# Editing a minibinder against a Phenylobacterium monooxygenase

The target was an antibiotic biosynthesis monooxygenase from Phenylobacterium.

Target sequence: MPIMALFRSSRVDRAKYDAIIEQLDLERSPPPGAMTHTCGFDENGICVADVWNTREDFEAFMTDRLAPVFAKLNLDMERPAIIDVYAMSATDAVDRYKPALAVA

Starting minibinder: MIRREELREAIFSDDAAVRRAAAKAFARQHLEHGSEFSEDEFRGYLRALVGTPAEVERVLAEV

Structure prediction before any mutation:
């Protein structure tokens, strides 16, 4: 069952997000089960909206890869909202954002 | 001995007392007896359990 993972934090700005992404090295080591990743910033900080193929794949990524990076960078780690996907569709417009090696 | 599945279950528990108890038990086990977890995993799991560097330091001071 696919899941939506929603993350908000006032403590992760653009520079910290970029540092997290650099540490994750997603191009060489794409996380199993990741489907889409979107990230934006507003007045209240970072907003991440992901879709993952299964809850188990997301939880493994969060515990095994993401949390160690937050620890290494000495960052506060907020808890994500994890919601079962009820309906999903995509158009070919997403293809222009697919990297040659990995999804970020 | 706390297993990876039990740590992950605790991490995603909505009960902060459950998460903190797991953090203390895991830290005591890792520091006193060693564990199968790398130092990166150890630090990461503690961060996921209690959220902040300050809370990780408090857990470590208590074990």
């Amino acid at each position: 069952m696919p899941i939506m993972a929603l993350f908000r934090s006032s403590r992760v700005d653009r520079a910290k997000y970029d540092a997290i992404i650099e540490q994750l090295d997603l191009e060489r080591s794409p996380p199993p089960g990741a489907m889409t990743h979107t990230c934006g910033f507003d007045e209240n900080g970072i907003c991440v909206a992901d879709v993952w193929n299964t809850r188990e794949d997301f939880e493994a990524f969060m515990t095994d890869r993401l949390a160690p990076v937050f620890a290494k960078l000495n960052l506060d780690m907020e808890r994500p909202a994890i919601i079962d996907v009820y309906a999903m569709s995509a158009t070919d417009a997403v293809d222009r954002y697919k990297p040659a090696l990995a999804v970020a | 001995m706390i297993r990876r599945e039990e740590l992950r279950e605790a991490i995603f528990s909505d009960d902060a007392a459950v998460r903190r108890a797991a953090a203390k038990a895991f830290a005591r086990q890792h520091l006193e007896h060693g564990s199968e977890f790398s130092e990166d995993e150890f630090r990461g799991y503690l961060r996921a359990l209690v959220g902040t560097p300050a809370e990780v330091e408090r857990v470590l001071a208590e074990v």

All structures and effects on binding described here were computed predictions, with nothing measured.

1. P53V edited the binder's fourth helix, where proline rested against N74 and D76 in a target loop. With this edit, predicted affinity rose, and the variant became the template. Valine stayed against N74 and formed a backbone hydrogen bond to D76. Proline has no amide hydrogen to donate, so replacing it may have made that bond possible.

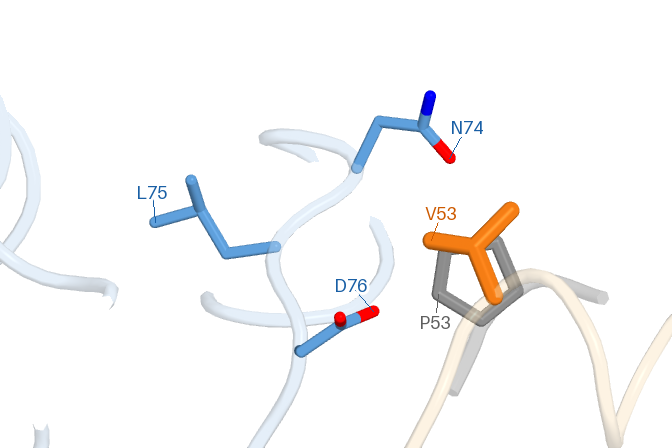
P53V beside the target's N74, L75 and D76, with the old side chain in gray, the new one in orange and target residues in blue. Only one of the repeated predictions is pictured each time, with dashes for its possible hydrogen bonds; the discussion ignores those that don't recur across predictions.

2. D14Q/R47H changed a loop aspartate salt-bridged to the target's R79, and a third-helix arginine that lay against A71 and hydrogen-bonded to the backbone of F70 and L75. The variant was a much weaker predicted binder than the template. Q14 had no lasting target contact, while H47 kept the L75 bond and sat against F70, A71 and M77. The lost polar contacts may have mattered, but neither edit could be blamed separately.

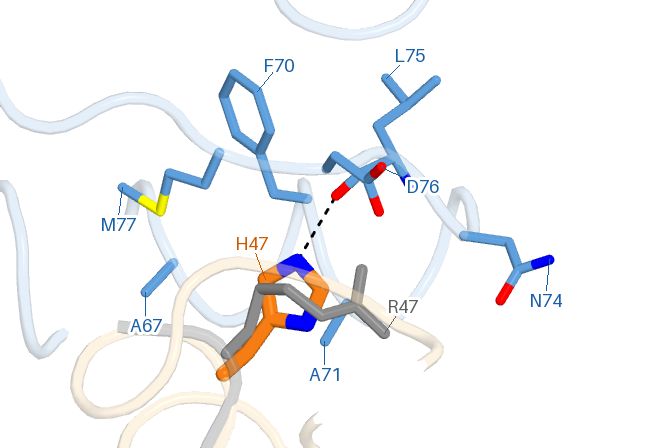
R47H with the target's A67, F70, A71, N74, L75, D76 and M77.

3. R8H replaced a first-helix arginine that touched the target's A60, hydrogen-bonded to T63 and formed a salt bridge with D64. The binder bearing it was predicted to stick less well than the template. Histidine only grazed T63 and D64, probably being too short and too weakly charged to do arginine's job.

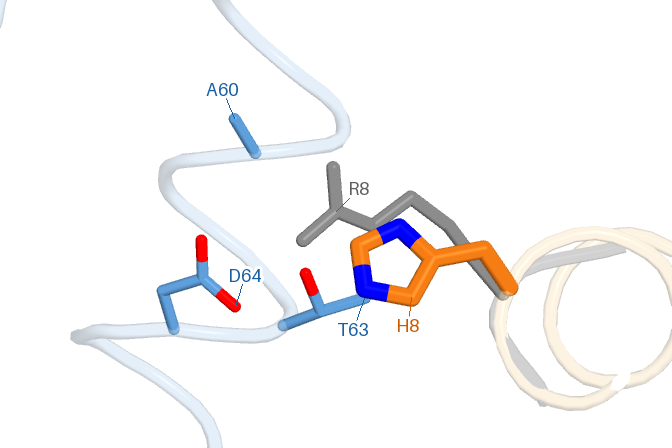
R8H with the target's A60, T63 and D64.

4. V53L lengthened the side chain that met the target's N74, at the position whose backbone bonded to D76. The modelled complex appeared far less stable than the template's. Leucine kept the backbone bond but lost the N74 contact. That bond alone was evidently not enough, and valine's compact shape seemed to fit better.

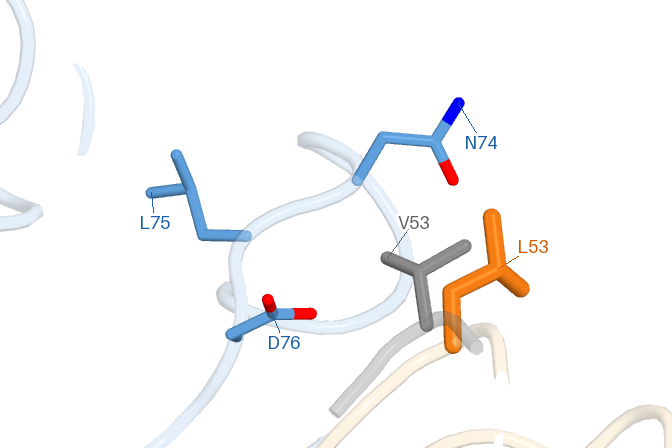
V53L with the target's N74, L75 and D76.

5. D40N/A48V altered two third-helix residues with only glancing contacts, D40 with the target's P68 and A48 with A67 and M77. The pair was predicted to make the binder far inferior to the template. No reliable bound arrangement emerged, so there were no contacts to interpret. Valine may have crowded a tight space, though the lost charge at position 40 could also have contributed.

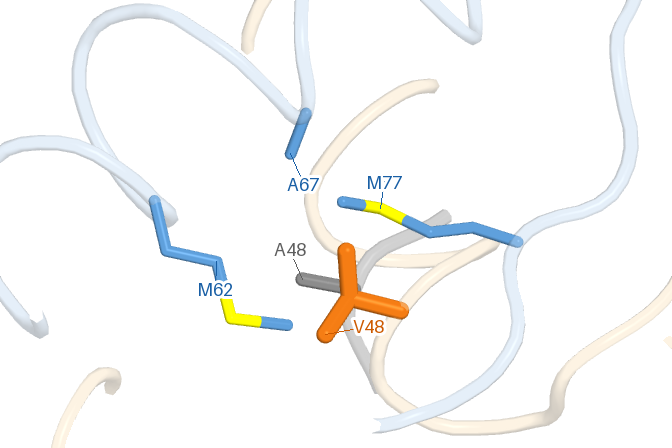
A48V with the target's M62, A67 and M77.

6. R8Q put a neutral, polar side chain in place of the arginine that engaged the target's A60, T63 and D64. Computed affinity fell. Glutamine preserved the hydrogen bond to T63 but neither the A60 contact nor the D64 salt bridge. Together with histidine, it suggested that this position needed reach and positive charge.

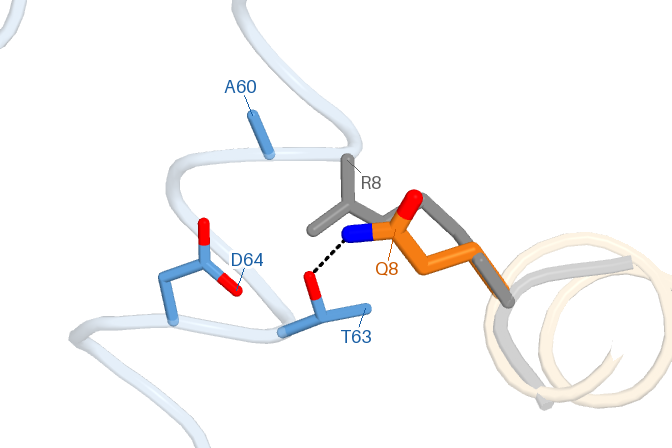
R8Q with the target's A60, T63 and D64.

7. A48S added a hydroxyl to the binder alanine that brushed the target's A67 and M77. This variant was a much weaker binder in the prediction. Serine skimmed M62, T63, A67 and R79 without gaining a hydrogen bond. Such faint contacts did not explain so large a drop, although a snug, nonpolar space would fit both this result and the earlier valine variant.

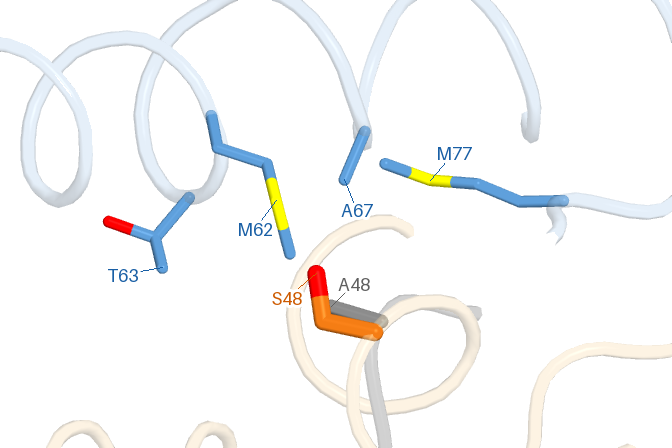
A48S with the target's M62, T63, A67 and M77.

8. I11V trimmed a first-helix residue that leaned on the target's T63 and made a backbone hydrogen bond to R79. The edited binder was expected to hold the target better, and it became the template, carrying P53V along. Valine retained both interactions, while the binder's R8 gained contact with E59 and its Y45 gained a hydrogen bond to T63. The smaller side chain may have let its neighbors settle closer to the target helix.

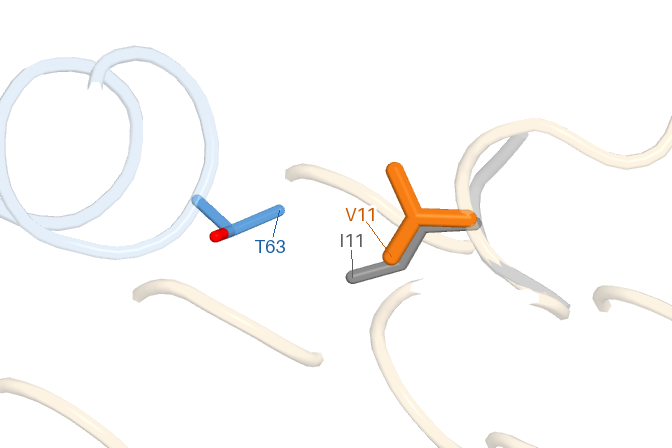
I11V with the target's T63.

9. D40E lengthened the third-helix acid that just reached the target's P68. The predicted complex appeared about as stable as before, and the template was kept. Glutamate remained just as peripheral, which probably explained the tolerance. The binder's D14 regained a salt bridge to R79 that the template lacked, with no evident benefit.

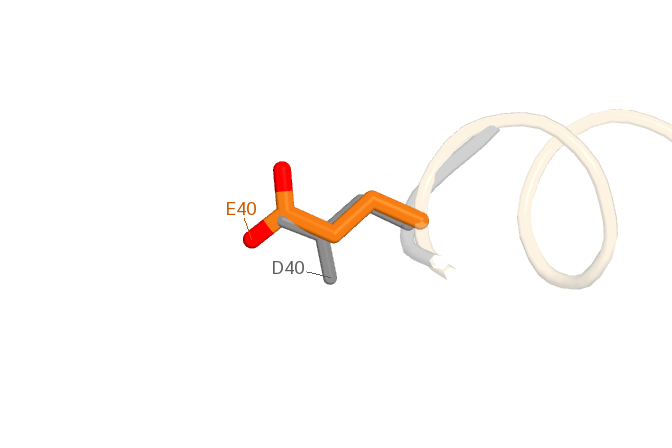
D40E, with no target residue near enough to be drawn.

10. R19K edited the second helix, where arginine lay against the target's R79 despite their like charges. The edit left the binder inferior to the template in predicted binding. Lysine kept the nearby positive charge but lost the close contact. R79's backbone hydrogen bond with the binder shifted from V11 to F12, and the D14 salt bridge appeared. Arginines can stack their flat ends together, so lysine may have kept the repulsion without that compensation.

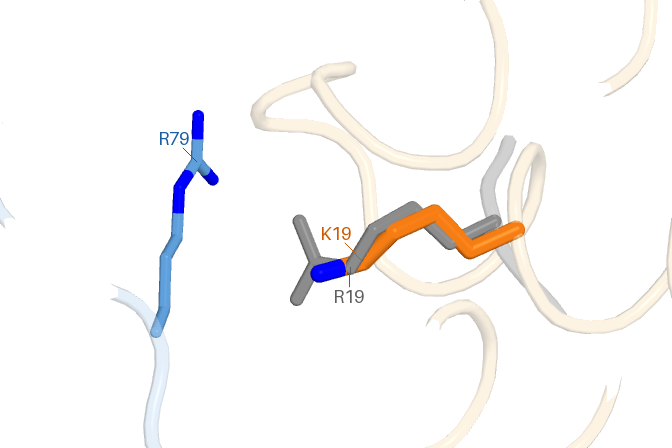
R19K with the target's R79.

11. R43N/R47Y replaced two third-helix arginines: R43 grazed the target's A71, while R47 touched A71 and bonded to the backbone of F70 and L75. Predicted affinity dropped sharply. N43 remained marginal, and Y47 stayed against A71 but traded those backbone bonds for a hydrogen bond to N74. A rigid ring may have suited this spot poorly, as in the histidine variant, but both came with a second edit.

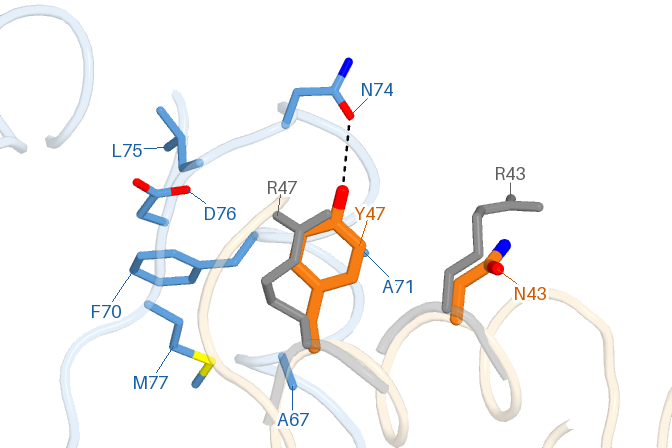
R43N/R47Y with the target's A67, F70, A71, N74, L75, D76 and M77.

12. F12Y added a hydroxyl to the first-helix ring nestled among the target's E59, M62, T63 and I82. The variant was a far weaker predicted binder than the template. Tyrosine hydrogen-bonded to the E59 backbone but lost contact with M62, and the binder's R8 slipped off E59. The hydroxyl probably displaced the ring from a largely nonpolar seat, costing more than the new bond repaid.

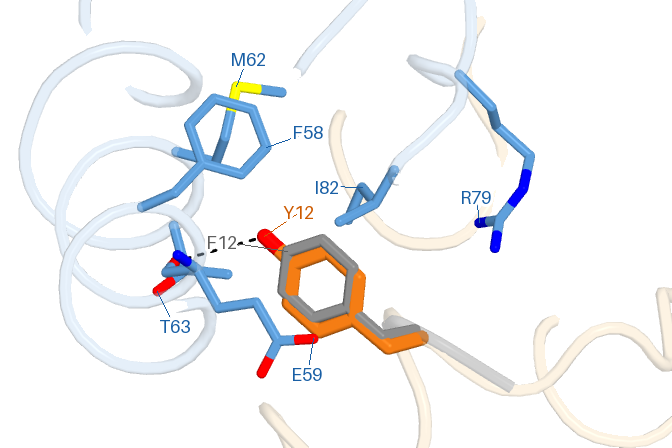
F12Y with the target's F58, E59, M62, T63, R79 and I82.

13. G51A added a methyl group in a binder loop, where glycine made a backbone-to-backbone hydrogen bond with the target's M77. The binder bearing it was modelled as sticking less well. The bond survived, so the contacts offered no explanation. The loop may have needed a backbone shape that glycine adopts more easily than other residues.

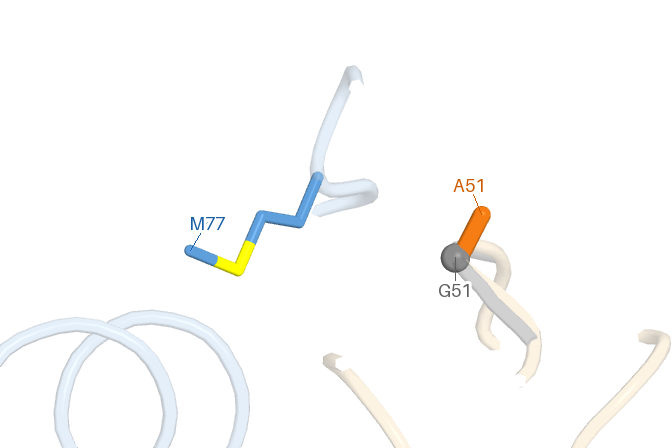
G51A with the target's M77.

14. R4Y swapped out a first-helix arginine that formed a salt bridge with the target's D64. The computed complex looked much less stable than the template's. Tyrosine made only faint contact with D64, and the lost charge pairing was the likely cause.

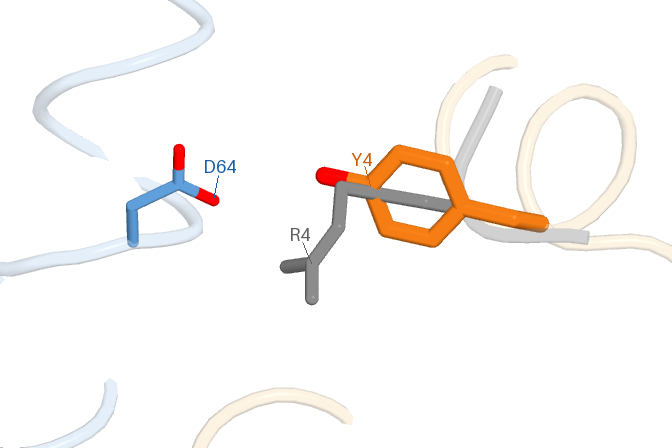
R4Y with the target's D64.

15. R8F placed an aromatic ring where the binder's arginine touched the target's E59 and A60, hydrogen-bonded to T63 and paired with D64. In predicted binding, the variant was far inferior to the template, and it could not be placed on the target with any certainty. Phenylalanine offered neither charge nor a hydrogen-bonding group to this acidic stretch, which may explain why it fared so poorly.

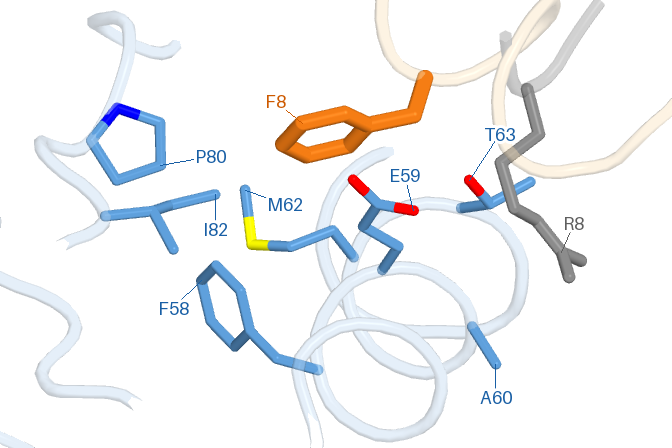
R8F with the target's F58, E59, A60, M62, T63, P80 and I82.

16. R4I put a branched, nonpolar residue in place of the binder arginine paired with the target's D64. Expected affinity fell steeply. Isoleucine scarcely reached D64, and the binder also lost R8's contact with E59 and Y45's hydrogen bond to T63. As with tyrosine, the missing salt bridge was the simplest explanation.

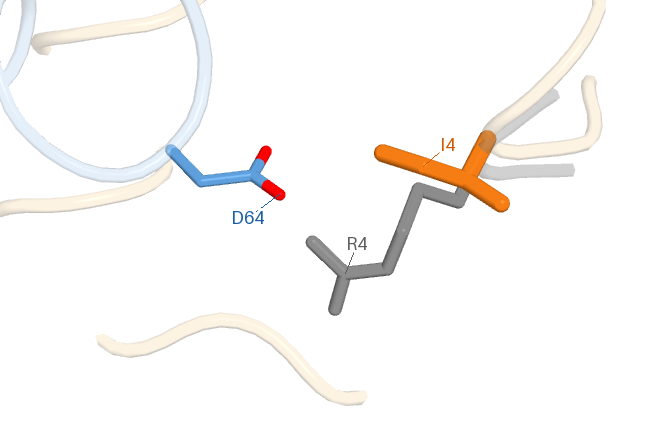
R4I with the target's D64.

17. G51R/T52Y enlarged adjacent loop residues, the glycine bonded to the target's M77 backbone and the threonine resting on D76. The variant was predicted to be a much weaker binder. Both interactions persisted, but R51 pressed its positive charge against the target's R79, and the binder's R19 lost its close contact there. Repulsion and the loss of glycine were plausible causes, though tyrosine's share could not be separated.

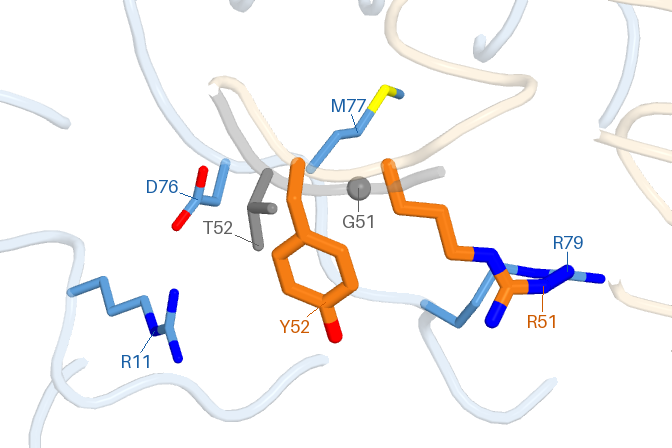
G51R/T52Y with the target's R11, D76, M77 and R79.

18. F12E/Y45R put charges in place of two binder rings: F12, seated among the target's E59, M62, T63 and I82, and third-helix Y45, which lay on T63 and hydrogen-bonded to T63 and D64. This binder was predicted to stick far worse than the template, and no dependable complex emerged. Glutamate would plausibly be unwelcome in a nonpolar seat beside E59, but Y45R may also have contributed.

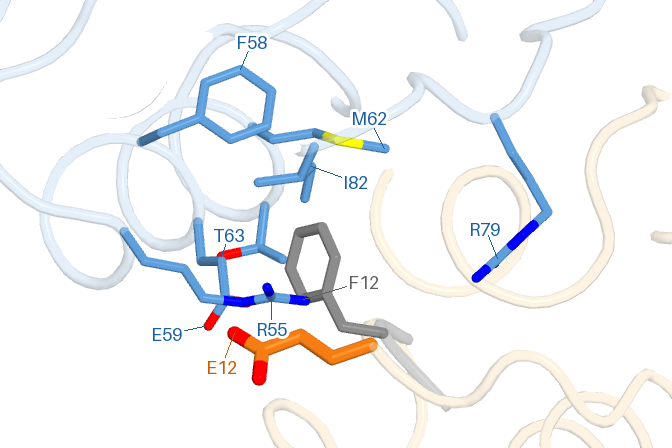
F12E, with the variant overlaid on the earlier design's pose, beside the target's R55, F58, E59, M62, T63, R79 and I82.

19. Y45M/R47L made two third-helix positions nonpolar. Y45 had hydrogen-bonded to the target's T63 and D64, and R47 had touched A71 and bonded to the backbone of F70 and L75. The modelled complex appeared more stable, and the variant became the template. The hydrogen bonds from both side chains disappeared, while M45 rested on T63 and L47 settled against F70, A71 and M77. Hydrophobic packing may have outweighed the lost bonds, though neither edit was tested alone. Histidine had reached the same residues as leucine, so any advantage at position 47 presumably lay in shape or nonpolar character.

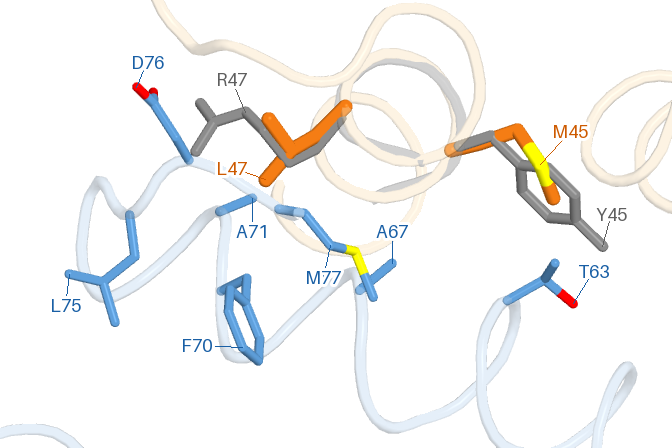
Y45M/R47L with the target's T63, A67, F70, A71, L75, D76 and M77.

The best design overall combined I11V/Y45M/R47L/P53V. Its interface was modelled with confidence, and its predicted binding was far better than that of the starting minibinder.

Final sequence: MIRREELREAVFSDDAAVRRAAAKAFARQHLEHGSEFSEDEFRGMLLALVGTVAEVERVLAEV

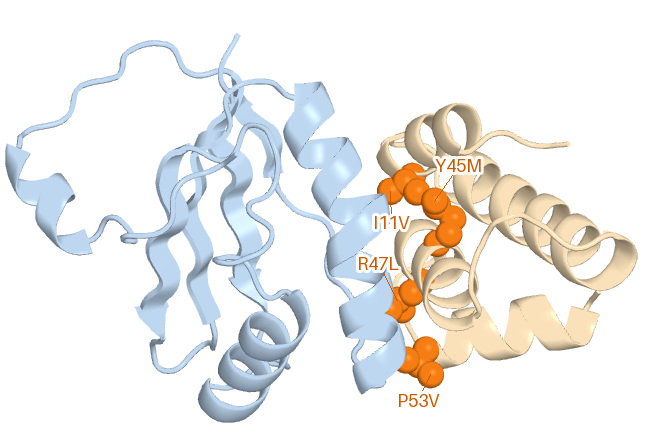
The whole final complex, with the target in pale blue, the binder in pale orange and side chains differing from the start as orange spheres.

Along the target's helical stretch from E59 to D64, the predictions favored arginines at binder positions 4 and 8, both paired with D64. They also favored phenylalanine at 12, seated against M62 and I82, and valine over isoleucine at 11, beside T63. On the binder's third helix, they preferred methionine at 45 with leucine at 47, supported only as a pair, to cover T63 and the nonpolar F70, A71 and M77 patch. Alanine was best kept at 48, while position 40 accepted either acid.

Along the target loop from N74 to R79, the predictions favored backbone hydrogen bonds with closely fitting side chains: glycine at binder position 51 opposite M77, and valine at 53 against N74 and D76. Arginine at 19 suited R79 better than lysine did. The changes to avoid were removing the positive charges facing D64, adding a hydroxyl at 12 or 48, and adding bulk at 51 or going beyond valine at 53. An extra hydrogen bond or salt bridge was no guarantee of better predicted binding, and the fit of the surrounding side chains often seemed to count for more.